# Substitutions in an antibody Fv against a bacterial RNA-binding protein

The target was an RNA-binding protein from the Terrabacteria group.

Target sequence: MSIDGDVIRLGQFLKLADVVEAGSEVKAVLASGSVSVNGEVETRRGRQLRPGDEVTLPGEQLRVG

Starting Fv, numbered sequentially along each chain: VH: QVQLVQSGAEVKKPGASVKVSCKASGYTSTVRSIHWVRQAPGQGLEWMGRIIPRNGDTKYAPRLQDRVTMTRDTSTSTVYMELSSLRSEDTAVYYCARWAYGPLNKSDYWGQGTTVTVSS VL: DVVMTQSPLSLPVTLGQPASISCKSSQSLLYLDGIIDLNWFQQRPGQSPRRLIYEASNRFSGVPDRFSGSGSGTDFTLKISRVEAEDVGVYYCMQDLELPFTFGQGTRLEIK

Here is the predicted structure of the unmutated complex.
């Protein structure tokens, strides 16, 4: 996934990557503990991501570009 | 700059089906989720569902899920919305849209709209 | 489904004066993280809708700063500080907390 020089938050990234659509889905996925950022479980929708960060979820590994 | 170009107006009889196309043009070969929203004359907006063109995955509004089918053709960067068993209340302008999330893709893109008229 | 209720439905405004549009949701759109799943759209006559505000108060690029969104929980407001002729149209709030996404009925803004 690519960003255009601005900071993107984890919840926005998951929507952009077509993982989830609704805010409640973002919250549920994060709360389940199935999402990691750079190898560590992340549950905050507002977690800021930077270029090069790796977002991992079951069956998916996505890089913030 | 991405543009969404929809197929032309349709006139249908009750009980028929209509299939509206939405073609993405611009620099990207990858099209993110496309949402469909309709608007009956003089009425507000109704979300119908969305399709992810990359894998064909769909989610539909429960009120329409028995009658709506969304498909895609990746070779032409086109998605389709088909509504079956048409009724007069399905008369509306149908829009496709790609919505931005956060600062990435700082603008939404909307098709120009497709008028579907269902008359007996 | 989350029901979105707007008021007023018709809003005649004198050019150059402020305008305020209310939107109420049937359930809270605020989460503990402070993110609010509320959007505002504008539809000018004869045009496709255009999103103005996301997350209750964030303007999209290219949206004039005379537009501002506020509110939390179930009560939201779109304000236009000085209405211009180009602002004529219908304004909709939309929640993206739960599927299906739902819109308010719309508020028609007209210059009187």
């Amino acid at each position: 996934m690519s960003i255009d020089g601005d900071v993107i938050r984890l919840g926005q990234f998951l929507k952009l990557a077509d993982v989830v659509e609704a805010g409640s889905e973002v919250k549920a996925v994060l709360a389940s503990g199935s999402v990691s950022v750079n190898g560590e479980v992340e549950t905050r929708r507002g977690r800021q991501l930077r270029p090069g960060d790796e977002v991992t979820l079951p069956g998916e590994q996505l890089r913030v570009g | 700059q991405v543009q969404l170009v929809q197929s032309g107006a349709e006139v249908k009889k009750p009980g028929a089906s209509v299939k509206v196309s939405c073609k993405a043009s611009g620099y990207t070969s990858t099209v993110r989720s496309i949402h469909w929203v309709r608007q009956a004359p003089g009425q507000g907006l109704e979300w119908m569902g969305r399709i992810i063109p990359r894998n064909g995955d769909t989610k539909y509004a429960p009120r329409l899920q028995d009658r709506v089918t969304m498909t895609r053709d990746t070779s032409t960067s086109t998605v389709y919305m088909e509504l079956s068993s048409l009724r007069s209340e399905d008369t509306a302008v149908y829009y496709c849209a790609r919505w931005a999330y956060g600062p990435l893709n700082k603008s939404d893109y909307w098709g120009q709209g497709t008028t579907v008229t269902v008359s007996s | 489904d989350v029901v979105m209720t707007q008021s007023p439905l018709s809003l005649p405004v004198t050019l150059g004066q402020p305008a305020s549009i209310s939107c109420k949701s049937s359930q809270s759109l605020l989460y503990l993280d402070g993110i609010i799943d509320l959007n505002w759209f504008q539809q000018r006559p004869g045009q496709s809708p255009r999103r103005l505000i996301y997350e209750a108060s964030n303007r999209f690029s290219g949206v004039p700063d005379r537009f501002s969104g506020s509110g939390s929980g179930t009560d939201f407001t779109l304000k236009i500080s000085r209405v211009e002729a180009e602002d004529v149209g219908v304004y909709y709030c939309m929640q993206d907390l739960e599927l299906p996404f739902t819109f308010g009925q719309g508020t028609r803004l007209e210059i009187k």

All structures and binding effects were computed, so experiments might show something different.

## Round 1: heavy I52R

Heavy Ile52, in CDR-H2, rested against target Asp18 and was replaced with arginine. The substitution seemed to leave predicted affinity where it was, and the starting design remained the template, the best design so far.

Arg52 kept the packing, hydrogen-bonded to the backbone of target Asp18 and Val19, and formed a salt bridge with Glu21. The cost of ordering and desolvating a long, charged side chain may have offset these gains.

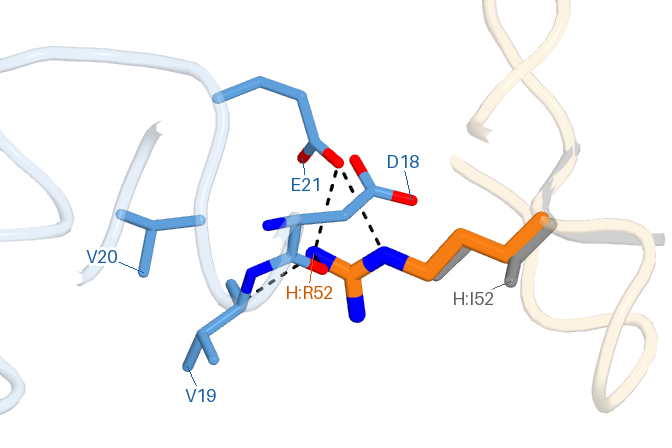
Heavy I52R, with the old binder overlaid on the new pose, showing the old side chain in gray, the new in orange and target Asp18 to Glu21 in blue. In every panel, a dashed line is a polar contact in that particular model; the discussion ignores those that don't recur across predictions.

## Round 2: light Y31K

Light Tyr31, in CDR-L1, lay against target Lys27 and was changed to lysine. The prediction was no real difference, and the template stood.

Lys31 lost that contact and only grazed target Arg45, suggesting that the ring's packing had contributed little.

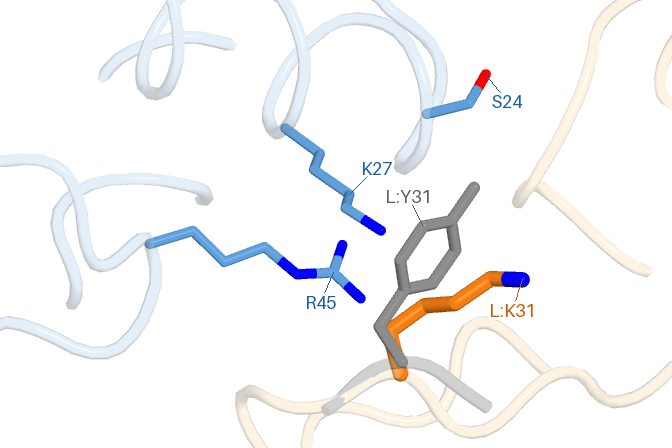
Light Y31K with target Ser24, Lys27 and Arg45.

## Round 3: light F101I

Light Phe101, in CDR-L3, packed against target Glu21 and Ala22. Once isoleucine took its place, the binder was expected to grip more loosely than the template, and the variant was dropped.

No reliable pose emerged. A shorter, branched side chain may have been unable to cover the same surface as the ring.

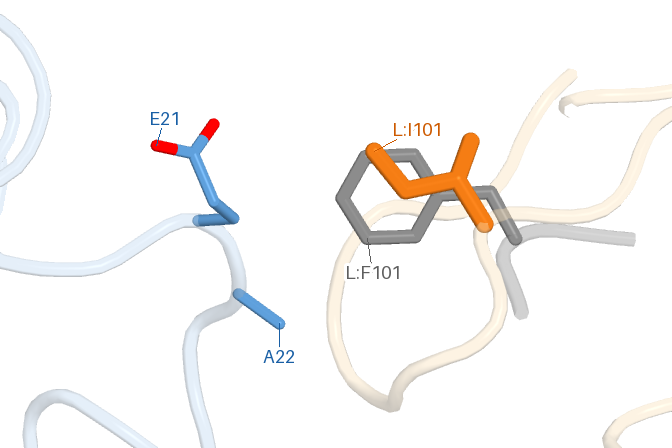
Light F101I with target Glu21 and Ala22.

## Round 4: heavy R54Y

Heavy Arg54, in CDR-H2, made only marginal contact with target Ala17. Replacing it with tyrosine appeared to lower predicted affinity, so arginine stayed.

The modelled pose was uncertain, and the slight original contact did not explain the loss.

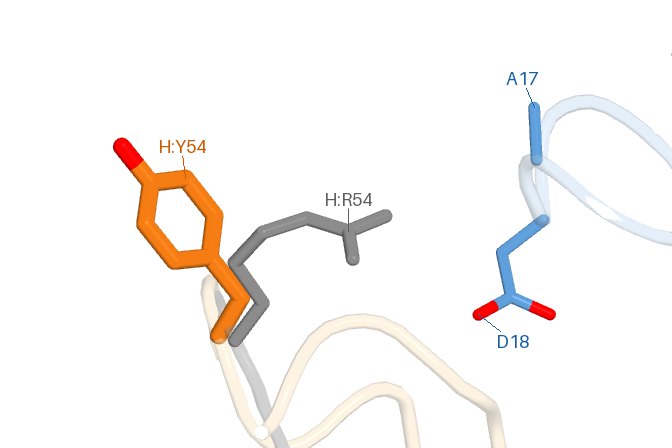
Heavy R54Y with target Ala17 and Asp18.

## Round 5: light Y31N

Light Tyr31, which leaned on target Lys27, was changed to asparagine. The computed verdict was about the same binding, and the template was retained.

Asn31 touched and hydrogen-bonded to target Lys27, while light Ile35 lost its backbone hydrogen bond to target Arg45. These changes may have balanced, and the ring again looked dispensable.

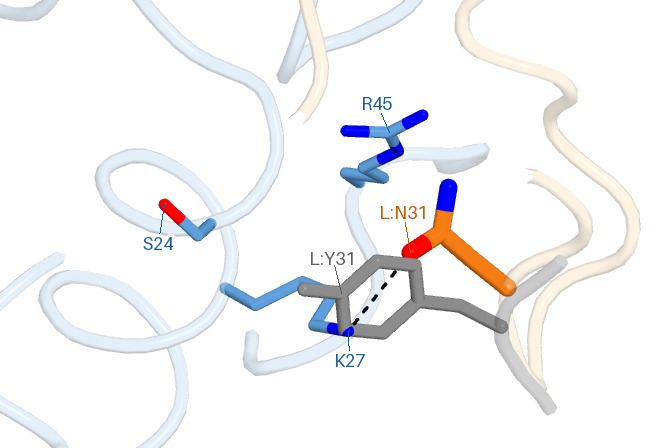
Light Y31N with target Ser24, Lys27 and Arg45.

## Round 6: light D33E

Light Asp33, in CDR-L1, lay against target Arg45 and formed a salt bridge with it. Once it was lengthened to glutamate, the binder was predicted to grip far more tightly, and this variant became the template.

Glu33 packed against target Arg44 and Arg45 and exchanged the salt bridge for hydrogen bonds to the backbone of Arg45 and Gly46. Light Ile35 lost its backbone hydrogen bond to target Arg45. The extra methylene probably let the carboxylate reach the loop's amide groups, which are less mobile partners than an arginine side chain.

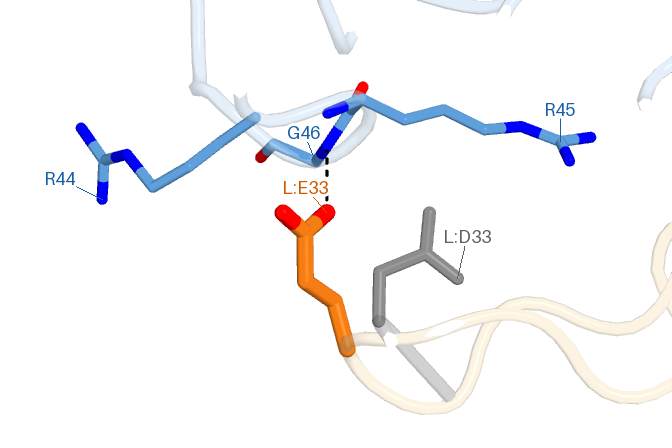
Light D33E with target Arg44, Arg45 and Gly46.

## Round 7: light D96F

Light Asp96, in CDR-L3, formed a salt bridge with target Lys15 and a backbone-to-backbone hydrogen bond with Gly23. For phenylalanine here, the prediction was far worse binding, and aspartate stayed.

The complex could not be modelled with confidence. Removing the lysine's charge partner and inserting a bulky ring into a polar site were both plausible causes.

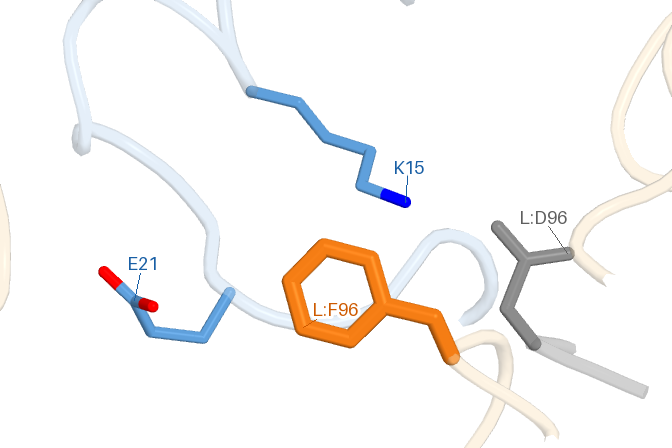
Light D96F with target Lys15 and Glu21.

## Round 8: heavy S33I

Heavy Ser33, in CDR-H1, hydrogen-bonded to target Asp18 through both backbone and side chain. Substituting isoleucine seemed to leave predicted affinity far lower, and the template was unchanged.

Ile33 packed against target Asp18 and Glu21 without those bonds. Heavy Arg32 gained a salt bridge to target Asp18, while light Asp37 lost its bridge to target Lys15. A hydrocarbon probably suited these carboxylates poorly, displacing water while offering no hydrogen bond in return.

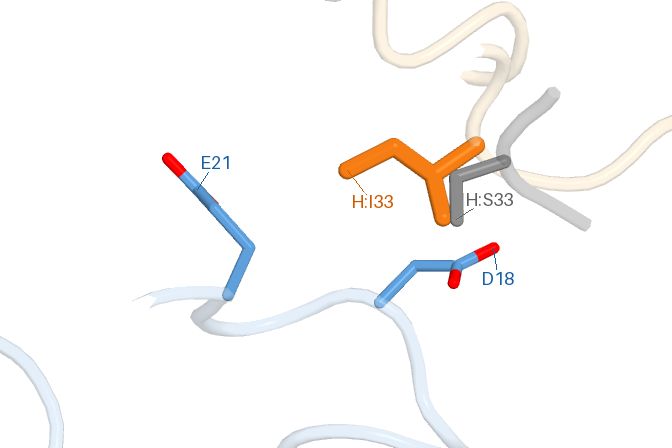
Heavy S33I with target Asp18 and Glu21.

## Round 9: light Y31D

In the template, light Tyr31 now contacted both target Lys27 and Arg45. Once aspartate replaced it, the binder was expected to hold the target more tightly, and light Y31D/D33E became the template.

Asp31 formed a salt bridge with target Arg45, although light Leu97 lost its packing against target Gly23 and light Glu98 its hydrogen bond to target Ser24. Lysine and asparagine had made no difference, so negative charge was the likely advantage, with the caveat that both were tested before D33E.

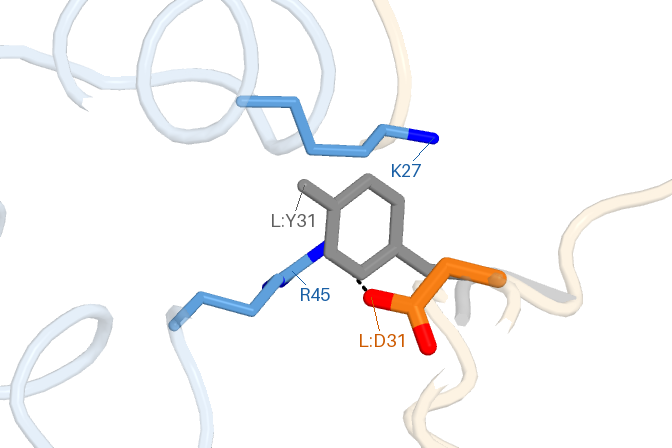
Light Y31D with target Lys27 and Arg45.

## Round 10: heavy Y101L

Heavy Tyr101, in CDR-H3, lay against Lys15 and Leu16 on a target helix. Changing it to leucine appeared to reduce predicted affinity greatly, so tyrosine was kept.

Leu101 still touched both residues and also reached target Gln12. Target Glu21 gained a hydrogen bond from heavy His35 but lost its salt bridge with heavy Lys59. The contacts alone did not explain so large a loss, though a broad ring may have fitted the helix better.

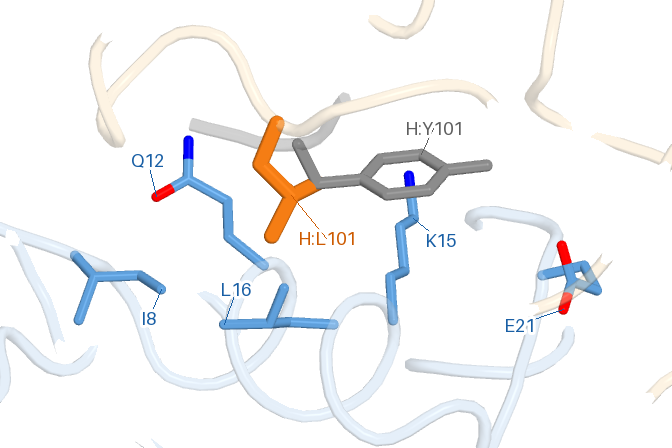
Heavy Y101L with target Gln12, Lys15, Leu16 and Glu21.

## Round 11: heavy R32S

Heavy Arg32, in CDR-H1, packed against target Leu16 and was shortened to serine. The computed verdict was worse binding, and the variant was set aside.

Ser32 only brushed target Leu16 and Asp18. Heavy Ser33 and Tyr101 gained hydrogen bonds to target Glu21, but salt bridges from heavy Lys59 to Glu21 and from light Asp37 to target Lys15 disappeared. Arginine's long stem had probably supplied packing beyond serine's reach.

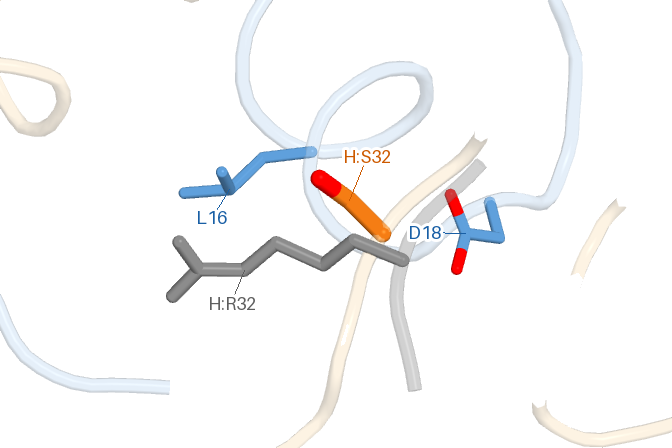
Heavy R32S with target Leu16 and Asp18.

## Round 12: heavy Y101N

Heavy Tyr101, resting on target Lys15 and Leu16, was replaced with asparagine. With this substitution, the binder was predicted to grip far more loosely than the template, which was retained.

Asn101 touched target Lys15 and hydrogen-bonded to its backbone but no longer covered Leu16. Despite new contacts nearby, heavy Lys59 again lost its bridge to target Glu21. Together with the leucine result, this suggested that tyrosine's size and shape mattered.

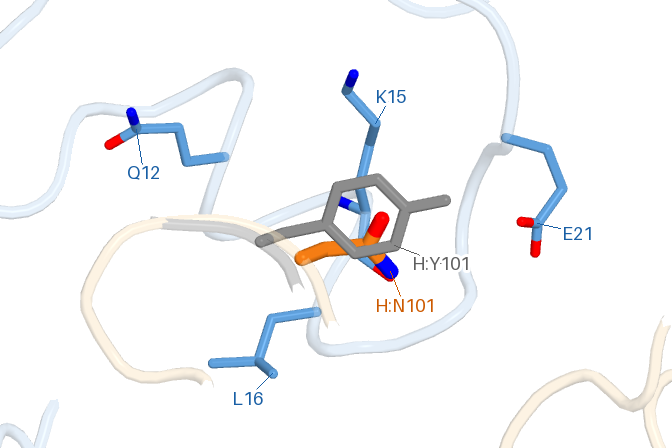
Heavy Y101N with target Gln12, Lys15, Leu16 and Glu21.

## Round 13: light F101L

Light Phe101, whose ring met target Glu21 and Ala22, was changed to leucine. This seemed to leave predicted affinity far lower, and phenylalanine stayed.

Leu101 scarcely reached either residue. Light Leu99 gained packing against target Glu25, while light Leu97 lost packing against target Ser24. As with isoleucine, hydrophobicity apparently could not replace the ring's reach and flat face.

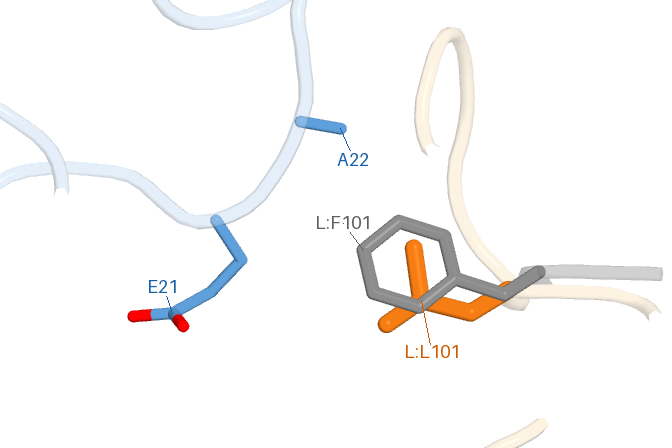
Light F101L with target Glu21 and Ala22.

## Round 14: heavy V31E

Heavy Val31, in CDR-H1, only grazed target Asp18 and was replaced with glutamate. The prediction was better binding, and heavy V31E joined light Y31D/D33E in the template.

Glu31 likewise made only glancing contact with target Asp18, and light Asp37 lost its salt bridge to target Lys15. These contacts did not account for the improvement.

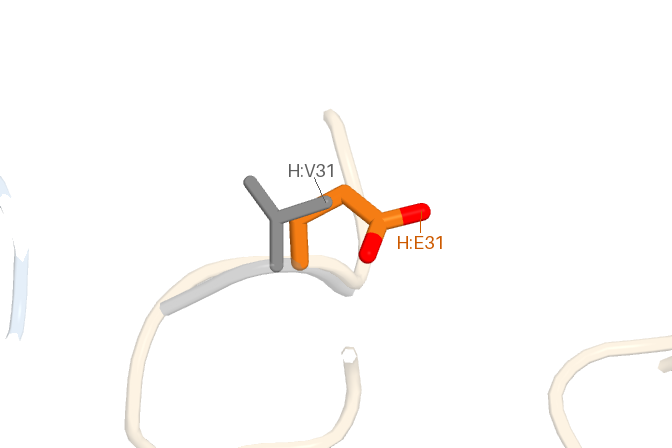
Heavy V31E, with no target residue close enough to be drawn.

## Round 15: light F101L

In the updated template, light Phe101 still packed against target Glu21 and Ala22. Once leucine was substituted, the binder was again expected to grip far more loosely, and the variant was dropped.

Leu101 kept only a faint contact with target Glu21. Light Leu99 gained packing against target Ala22, but the losses included the bridge from heavy Lys59 to target Glu21 and the packing of light Asp31 against target Lys27. The same outcome in another background strengthened the case for the ring.

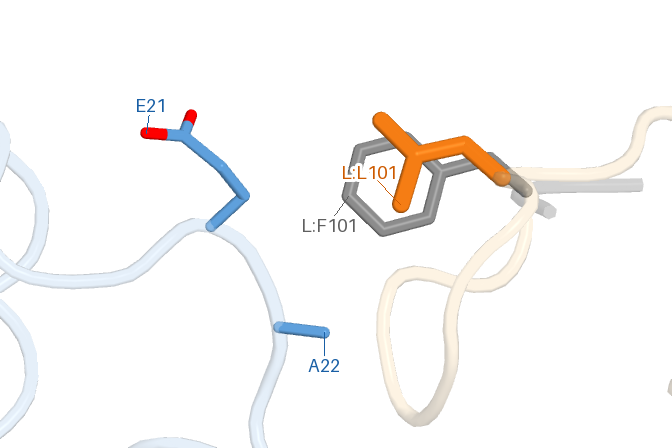
Light F101L beside target Glu21 and Ala22.

## Round 16: light E33Y

Light Glu33 lay along target Arg44 and Arg45 and hydrogen-bonded to the backbone of Arg45 and Gly46. Substituting tyrosine appeared to lower predicted affinity sharply, so glutamate remained.

Tyr33 kept only the packing against target Arg44. Since aspartate had also been inferior, this loop probably favored a carboxylate held at glutamate's length.

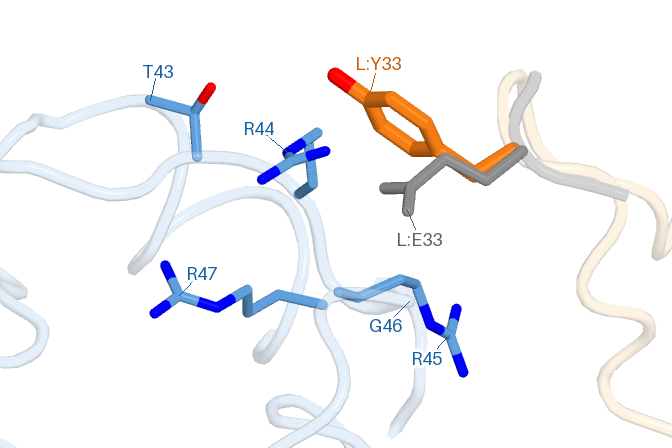
Light E33Y with target Thr43 to Arg47.

## Round 17: light E55K

Light Glu55, in CDR-L2, hydrogen-bonded to target Gln12 and was changed to lysine. The computed verdict was far worse binding, and the template stood.

The binder adopted a different pose, with the hydrogen bond gone and Lys55 near target Lys15. Repulsion between like charges probably contributed, although the shift made a single cause hard to assign.

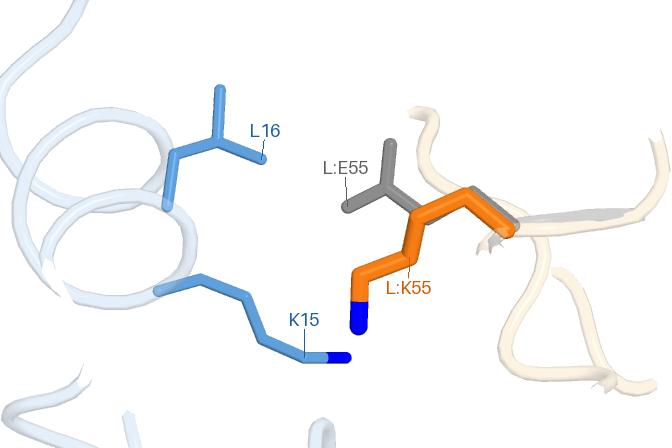
Light E55K, with the old binder overlaid on the new pose, beside target Lys15 and Leu16.

## Round 18: heavy P103L

Heavy Pro103, in CDR-H3, sat against target Val7 and Ile8. Once it became leucine, the binder was predicted to grip about as tightly as the template, so proline was kept.

Leu103 packed against target Ile8 and Leu16, and light Glu55 gained a salt bridge to target Arg9. The substitution apparently traded one hydrophobic fit for a comparable one.

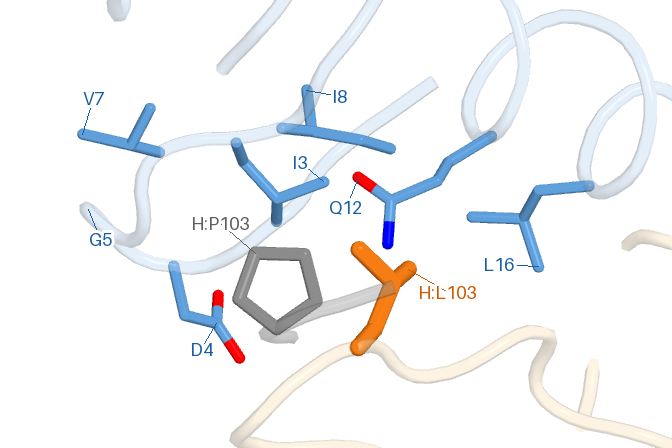
Heavy P103L with target residues including Val7, Ile8, Gln12 and Leu16.

## Heavy V31E with light Y31D/D33E

The best design in the series combined heavy V31E with light Y31D/D33E. It was predicted to bind far better than the starting Fv, and its interface was modelled with confidence.

Final sequence: VH: QVQLVQSGAEVKKPGASVKVSCKASGYTSTERSIHWVRQAPGQGLEWMGRIIPRNGDTKYAPRLQDRVTMTRDTSTSTVYMELSSLRSEDTAVYYCARWAYGPLNKSDYWGQGTTVTVSS VL: DVVMTQSPLSLPVTLGQPASISCKSSQSLLDLEGIIDLNWFQQRPGQSPRRLIYEASNRFSGVPDRFSGSGSGTDFTLKISRVEAEDVGVYYCMQDLELPFTFGQGTRLEIK

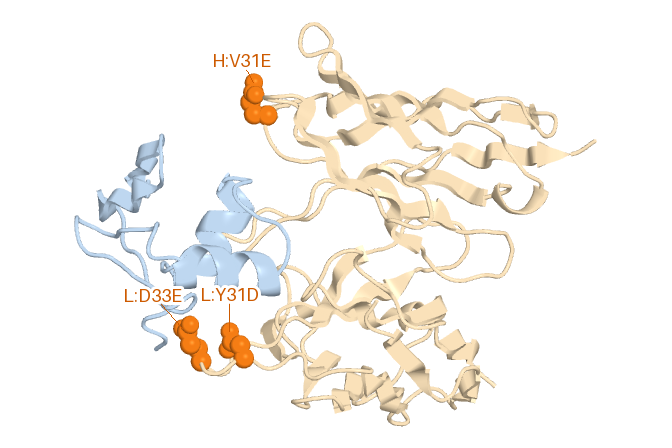
The whole final complex, with the target in pale blue, the binder in pale orange and the side chains that differ from the start as orange spheres.

## What the predictions favored

The predictions favored acidic light-chain residues facing the target's basic side chains. Around target Arg44 to Gly46, light position 33 was best as glutamate, long enough to reach the backbone, and light position 31 as aspartate, which joined light Asp37 in pairing with Arg45. Light Asp96 and Glu55 were worth preserving opposite target Lys15 and Gln12, respectively.

Aromatic rings were preferred at heavy Tyr101, over target Lys15 and Leu16, and at light Phe101, over target Glu21 and Ala22. Target Asp18 suited a small hydrogen-bond donor at heavy position 33, and target Leu16 suited the long side chain of heavy Arg32. Heavy Glu31 and Arg54 were also favored, for reasons the contacts left unclear.

The changes to avoid were smaller side chains in place of either ring, bulky uncharged residues at heavy position 33 or light positions 33 and 96, and a positive charge at light position 55. Heavy positions 52 and 103 tolerated the alternatives tried, but new contacts there brought no gain in predicted affinity.